Biochemist: The target is the ribosomal N-acetyltransferase YdaF from Burkholderiaceae, possibly just one domain: MCLIGTCGLAINGAFRSASIGFELERRFWGQGLVHEALSSIVDHAYDRWDINRIQATTDLDNQASIGLLRSLGFIEEGIMRQWGYWKDAFHDVRLFSLIKAERPIYPTA

The starting design is a 75-residue minibinder: SIEEKIRKVRAVYEKAKKDPNVTAKEVADELRNKYGFDVEIFRVPYDENTSIDIVEVILKEDGEVRNIPFFFVNQ

The predicted pose of the binder on its target:
């Protein structure tokens, strides 16, 4: 048994939405295990919480996260200008979202 | 605070990263027994010989809610 990673969902009940971030062990990057774990978490979140939207942000050039979010059915909405602040500078980020009714049906093995 | 609880969950995660033999049950038991957190475990089948265990921690404080799953592969 090996730890794959973790994620965090911050639930905003007032807007019936959540923000998701994830941290994945590098050796599992690009594998179907990560996709399966996150798709299960997303489905479970929609079943457990009264939410309609899950959103995520990525660094502009984080191709691994961009690809993973797209494979989960997230849609890029655009660039949030200077949304991030770290290392004494402001940073643009990409905004992705998944709407409950638009969730893909993932093939089973 | 919710931030203090998140730091404790983070500490458990960082400790689990260093233990190649840790199980989802052991992590869930630590979260429940040491910190009293609300924890659920469930399993997602992946293929004939592989499944994914998910340890889901739910933190609530002052109207804030955080859901923090850990994912483990079983082979």
């Amino acid at each position: 048994m090996c730890l794959i990673g973790t994620c965090g969902l911050a639930i905003n009940g007032a807007f019936r939405s959540a923000s998701i971030g994830f941290e994945l062990e590098r050796r599992f990057w690009g594998q179907g295990l990560v996709h399966e774990a996150l798709s299960s978490i997303v489905d479970h979140a929609y079943d457990r919480w009264d939410i309609n939207r899950i959103q995520a942000t990525t660094d502009l050039d984080n191709q691994a996260s961009i690809g993973l979010l797209r494979s989960l059915g997230f849609i890029e909405e655009g660039i949030m200008r200077q949304w991030g602040y770290w290392k004494d500078a402001f940073h643009d980020v990409r905004l992705f979202s998944l709407i409950k009714a638009e969730r893909p049906i993932y093939p089973t093995a | 605070s919710i931030e203090e609880k998140i730091r404790k969950v983070r500490a458990v995660y960082e400790k689990a990263k260093k233990d190649p033999n840790v199980t989802a049950k052991e992590v869930a038991d630590e979260l429940r027994n040491k910190y009293g957190f609300d924890v659920e475990i469930f399993r997602v089948p992946y293929d004939e010989n592989t499944s994914i265990d998910i340890v889901e921690v739910i933190l609530k404080e002052d109207g804030e809610v955080r859901n923090i799953p850990f994912f483990f592969v079983n082979q």

How does it sit?

Structural biologist: All structures and outcomes here are computed predictions, untested by experiment. The binder's third strand pairs with the target's backbone between Cys2 and Ile11, setting binder Phe71 among target Ile4, Ala37, Leu38 and Ile41. Its other strands cover the target helix bearing His44 and Arg48, and its first helix lies over target Leu3.

Biochemist: Characterise the outcome of changing binder alanine 24 to glycine, isoleucine 52 to phenylalanine, valine 65 to alanine and arginine 66 to histidine.

Structural biologist: Impaired binding is predicted. On the second strand, Phe52 adds target Ile4 to its contacts, and the other substituted positions keep their partners. Binder Tyr13 loses its hydrogen bond to target Glu25, but the contacts don't clearly explain the decline.

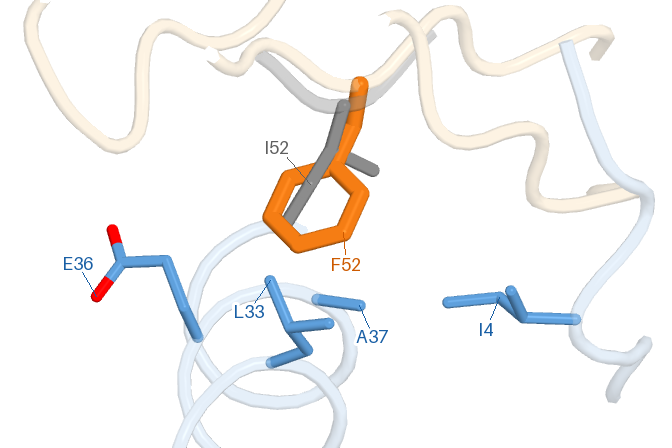
Isoleucine 52 to phenylalanine, old side chain gray and new orange, with target Ile4, Leu33, Glu36 and Ala37 in blue. Only one of the repeated predictions is pictured each time, with dashes for its possible hydrogen bonds; the description keeps to bonds found in a majority of the models.

Biochemist: Do alanine 16 to phenylalanine, threonine 23 to tryptophan, isoleucine 52 to phenylalanine and isoleucine 54 to methionine reduce the binder's hold?

Structural biologist: Yes, the predicted hold is reduced. Phe52 trades target Leu33 for Ile4, and Met54 only grazes target Ile41, where isoleucine packs. Positions 16 and 23 gain no partners. A poorer fit against the target helix may be responsible.

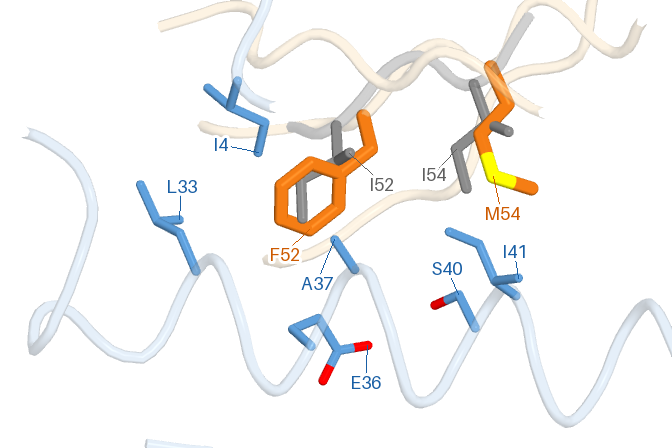
Isoleucine 52 to phenylalanine and isoleucine 54 to methionine, with target Ile4, Leu33, Ala37 and Ile41.

Biochemist: Rate tyrosine 13 to histidine, tyrosine 46 to threonine and phenylalanine 72 to glutamate.

Structural biologist: Very harmful, the predictions say. Three aromatic contacts fade: binder position 13 leaves target Leu3, Gly5 and Thr6, position 46 leaves target Gly32 and Leu33, and position 72 no longer packs against the target's first three residues. Smaller, polar replacements probably cover these surfaces poorly.

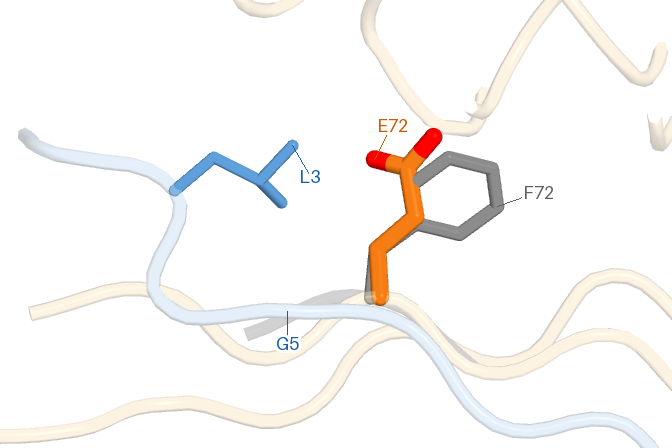
Phenylalanine 72 to glutamate near target Leu3 and Gly5, with the old binder overlaid on the new pose.

Biochemist: Is the variant with proline 20 to phenylalanine, tyrosine 46 to phenylalanine, isoleucine 68 to tryptophan and phenylalanine 71 to tyrosine a poorer binder than the best design so far?

Structural biologist: Yes, far poorer as modelled. Positions 20, 46 and 71 keep their neighbours, and Trp68 even gains a hydrogen bond to target Thr6, so the contacts don't explain it. One possibility is the cost of burying Tyr71's hydroxyl in a largely nonpolar pocket.

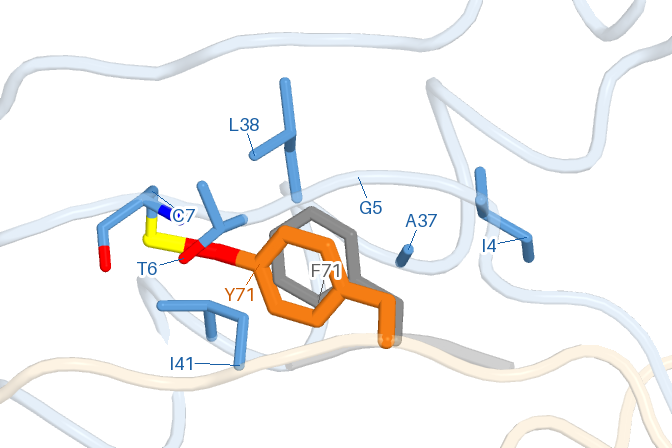
Phenylalanine 71 to tyrosine, with target Ile4, Ala37, Leu38 and Ile41.

Biochemist: What's the binding outcome of tyrosine 13 to tryptophan, glutamate 56 to arginine and phenylalanine 71 to aspartate?

Structural biologist: A large predicted reduction, with a different pose. Asp71 is out of the pocket, plausibly because burying a charge is costly. Arg56 replaces a salt bridge to target Arg48 with a like charge, and Trp13 packs more widely but lacks the hydrogen bond to target Glu25.

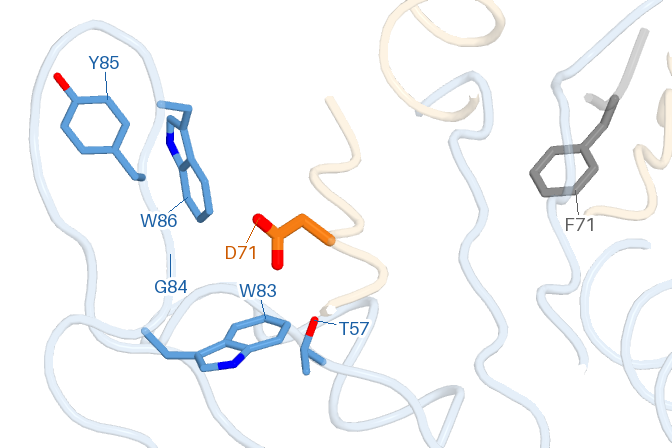
Phenylalanine 71 to aspartate near target Thr57, Trp83 and Trp86, with the old binder overlaid on the new pose.

Biochemist: What happens with glutamate 40 to leucine, isoleucine 58 to phenylalanine, isoleucine 68 to proline and phenylalanine 70 to glutamine?

Structural biologist: Predicted binding decreases sharply, and the pose is too uncertain to interpret. Chemically, Leu40 cannot keep the salt bridge to target Arg48, and Pro68, lacking an amide hydrogen, could disrupt the pairing strand.

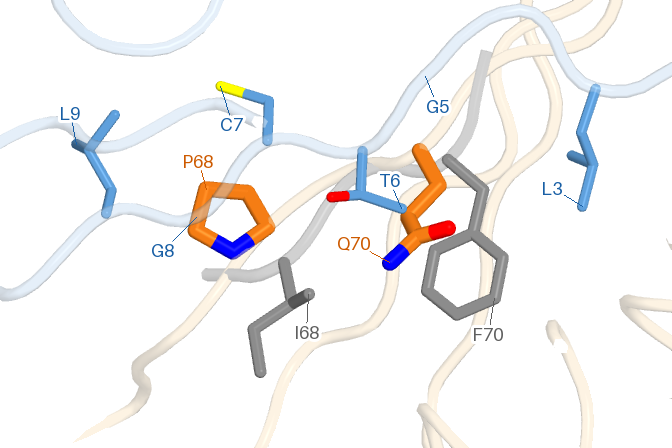
Phenylalanine 70 to glutamine and isoleucine 68 to proline, with target Leu3 and Gly5 through Leu9.

Biochemist: Characterise tyrosine 13 to leucine, isoleucine 58 to glycine, arginine 66 to tryptophan and valine 73 to tyrosine.

Structural biologist: Impaired binding, as computed. Leu13 cannot hydrogen-bond to target Glu25, Gly58 gives up packing against target Arg48 and Trp49, and Tyr73 loses valine's contact with target Phe28. Trp66 spreads further along the target strand, apparently without compensating.

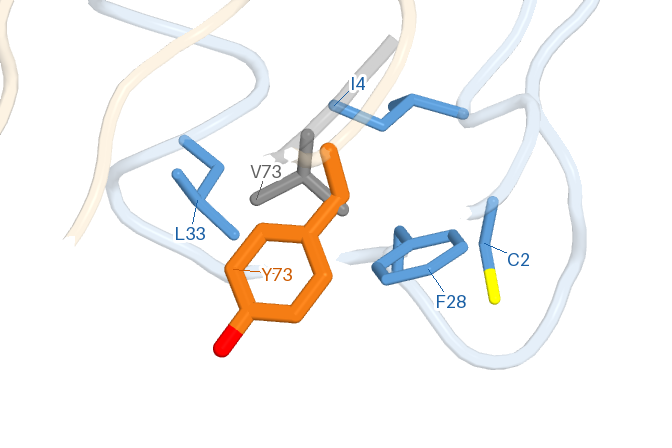
Valine 73 to tyrosine, with target Cys2, Ile4, Phe28 and Leu33.

Biochemist: Do glutamate 14 to histidine, isoleucine 58 to glutamine, valine 65 to tryptophan and asparagine 67 to tryptophan weaken the hold?

Structural biologist: Yes, a weaker hold is expected. Trp67 reaches target Ile41, His44, Ala45 and Trp49, and His14 removes a like charge near target Glu23. However, position 58 loses target Arg48 and position 65 loses target Trp49. Two nearby tryptophans may be too bulky here.

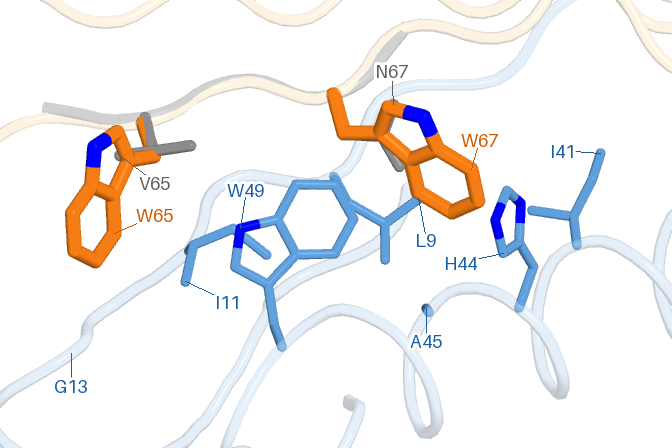
Asparagine 67 to tryptophan and valine 65 to tryptophan, with target Leu9, Ile11, His44 and Trp49.

Biochemist: Rate valine 22 to proline, lysine 34 to arginine, isoleucine 54 to phenylalanine and asparagine 67 to valine.

Structural biologist: Beneficial, by prediction, so all four carry forward into the best design so far. Phe54 extends its packing from target Ile41 to Ala37 and Ser40. Val67, nonpolar and suited to strands, keeps the backbone bond to target Leu9 and adds target Trp49. Pro22 and Arg34 make little or no contact. The added packing may outweigh binder Glu56's lost salt bridge, though no substitution is isolated.

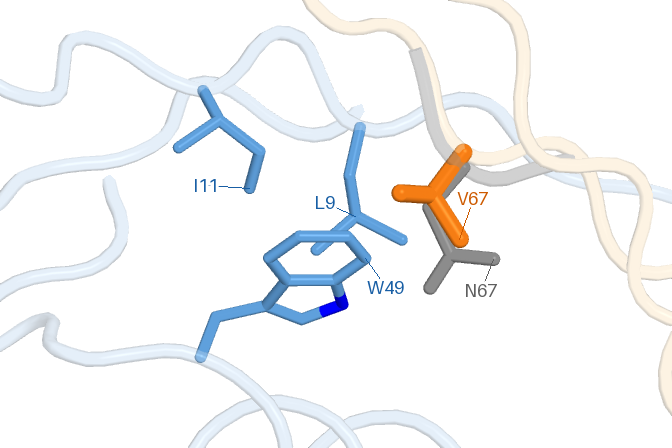
Asparagine 67 to valine, with target Leu9, Ile11 and Trp49.

Biochemist: Is the variant adding proline 69 to glutamate, valine 73 to leucine and asparagine 74 to lysine a poorer binder than that?

Structural biologist: No, it is predicted to bind better, and all three carry forward. The binder's third strand shifts its pairing by one residue. Lys74 takes over position 73's backbone bond to target Cys2 and its packing against target Ile4 and Leu33. Leu73 moves onto target Leu3, and Glu69 hardly touches the target.

Binder Phe72 now fills Phe71's former pocket, while binder Arg66, Ile68 and Phe70 pair with target Ile11, Leu9 and Cys7, respectively. Removing the proline might permit this new register, but the substitutions come together.

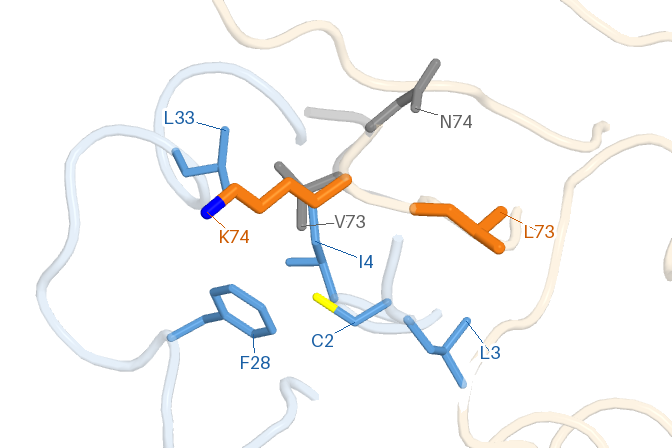
Valine 73 to leucine and asparagine 74 to lysine near target Cys2, Leu3, Ile4 and Leu33, with the old binder overlaid on the new pose.

Biochemist: From there, what's the outcome of isoleucine 58 to arginine, glutamate 69 to alanine and phenylalanine 72 to asparagine?

Structural biologist: A large reduction in predicted binding. Polar Asn72 leaves the pocket for target Leu3, and Ala69 pairs with target Cys7, suggesting a return to the old register. Arg58 also brings positive charge close to target Arg48.

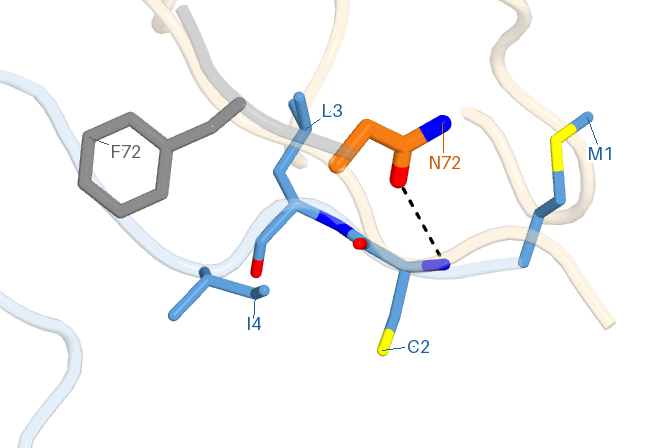
Phenylalanine 72 to asparagine near target Met1 through Ile4, with the old binder overlaid on the new pose.

Biochemist: What happens with threonine 50 to isoleucine, phenylalanine 54 to tyrosine, lysine 74 to arginine and glutamine 75 to leucine?

Structural biologist: Modelled binding decreases. Positions 50 and 54 keep their neighbours. Arg74 gains a backbone bond to target Met1 but stops packing against target Cys2, and Leu75 largely loses glutamine's contact with target Met1. These small differences leave the cause unclear.

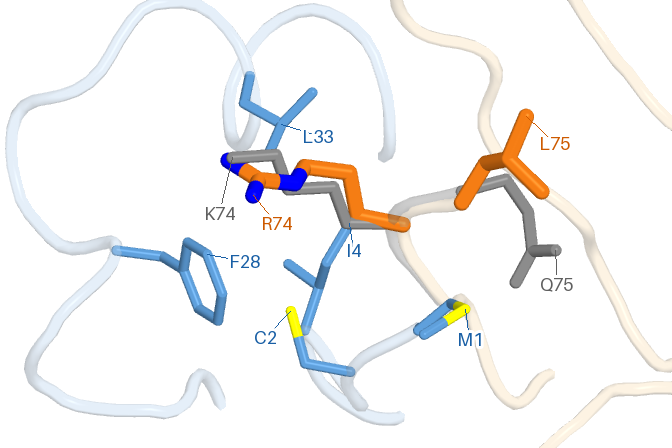
Lysine 74 to arginine and glutamine 75 to leucine, with target Met1, Cys2, Ile4 and Leu33.

Biochemist: Characterise lysine 17 to serine, glutamate 40 to asparagine, isoleucine 68 to tyrosine and phenylalanine 72 to tyrosine.

Structural biologist: Greatly impaired binding is predicted. Tyr72 leaves the pocket for the target's first three residues, and Tyr68 loses target Leu9, Ile11 and Trp49. The strand apparently slips back, perhaps because the pocket disfavors a hydroxyl. Asn40 forfeits the salt bridge to target Arg48, and Ser17 only brushes target Leu3 and Glu25, where lysine packs.

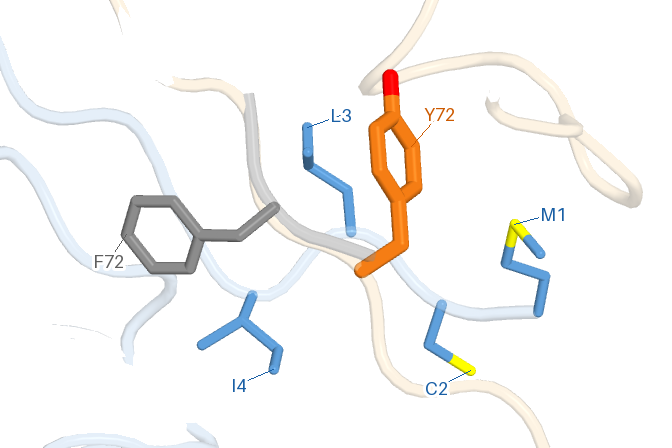
Phenylalanine 72 to tyrosine beside target Met1 through Ile4, with the old binder overlaid on the new pose.

Biochemist: Do proline 22 to lysine, glutamate 40 to alanine and glutamate 56 to aspartate reduce the hold?

Structural biologist: Yes, the computed hold falls steeply. Lys22 loses proline's contact with target Cys2, and Ala40 loses target Arg48. Asp56 keeps the charge but seems too short to hydrogen-bond with target His44 and Trp49. The third strand also shows signs of slipping back, despite its unchanged sequence.

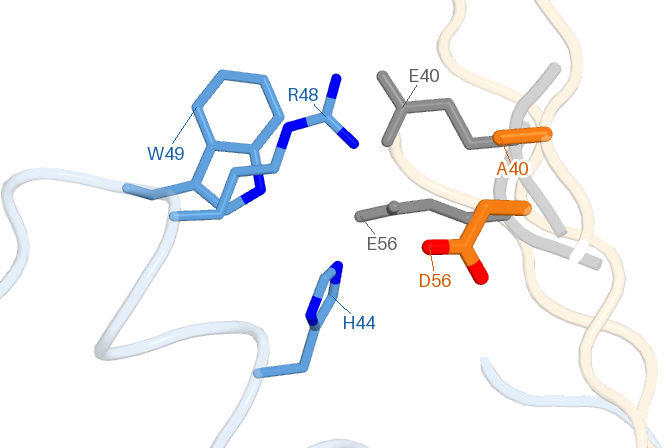
Glutamate 56 to aspartate and glutamate 40 to alanine, with target His44, Arg48 and Trp49.

Biochemist: Rate alanine 16 to valine, phenylalanine 42 to valine and leucine 73 to histidine.

Structural biologist: Very harmful, as predicted. On the first strand, Val42 loses the ring's contact with target His44. His73 leaves target Leu3 and pairs with target Cys2, again suggesting the old register. Val16 gains packing against target Leu3, seemingly too little to compensate.

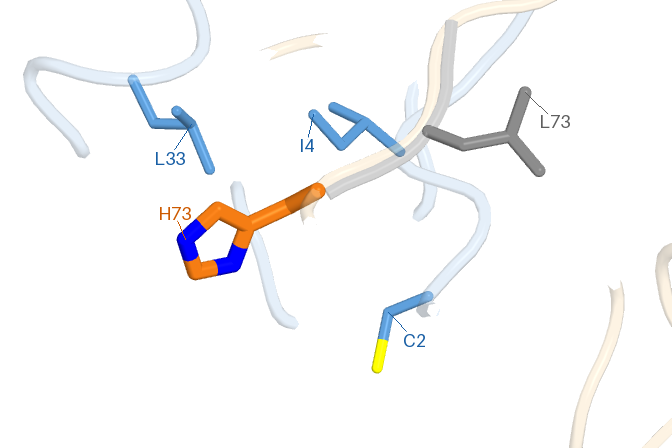
Leucine 73 to histidine near target Cys2, Ile4 and Leu33, with the old binder overlaid on the new pose.

Biochemist: Is the variant with isoleucine 6 to valine, isoleucine 68 to valine and phenylalanine 72 to leucine poorer than the best design so far?

Structural biologist: No, it is predicted to be about equivalent, and isn't carried forward. Val6 stays off the interface, and Val68 loses target Ile11 but retains target Leu9 and Trp49. Leu72 touches less of the pocket yet keeps its backbone bonds and packing against target Ile4 and Ile41, so a smaller nonpolar side chain seems tolerable.

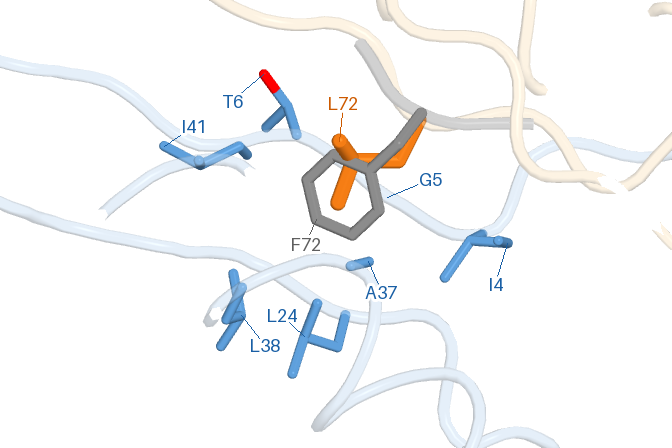
Phenylalanine 72 to leucine, with target Ile4, Leu24, Ala37, Leu38 and Ile41.

Biochemist: Which design is best overall?

Structural biologist: The one combining Pro22, Arg34, Phe54, Val67, Glu69, Leu73 and Lys74, predicted to bind far better than the start: SIEEKIRKVRAVYEKAKKDPNPTAKEVADELRNRYGFDVEIFRVPYDENTSIDFVEVILKEDGEVRVIEFFFLKQ

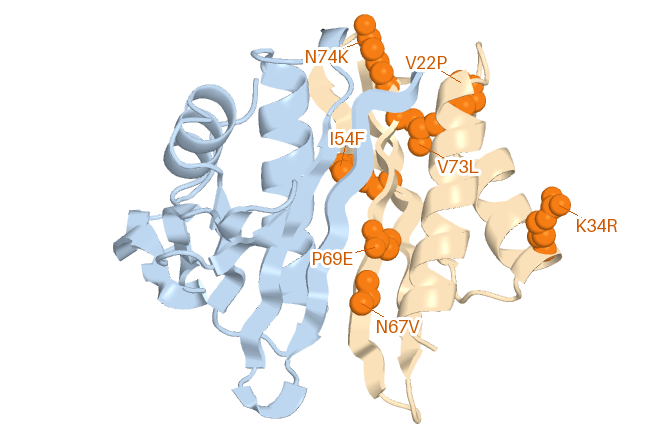
The final complex, target pale blue and binder pale orange, with side chains that differ from the start as orange spheres.

Biochemist: What does this target want from a binder?

Structural biologist: The predictions favor a strand paired along target Cys2 to Ile11, with nonpolar side chains at binder positions 68, 70 and 72. Phenylalanine or leucine at 72 suits the pocket, followed by Leu73 and Lys74. Against the target helix, they favor packing from binder Phe42, Tyr46, Ile52 and Phe54, with glutamate at 40 for target Arg48 and at 56 for target His44 and Trp49. Binder Tyr13 supplies both packing and a hydrogen bond.

They disfavor polar or charged groups in the pocket, positive charge near target Arg48, phenylalanine at binder position 52, and shortening those glutamates. Because the substitutions come in groups, each preference remains an inference.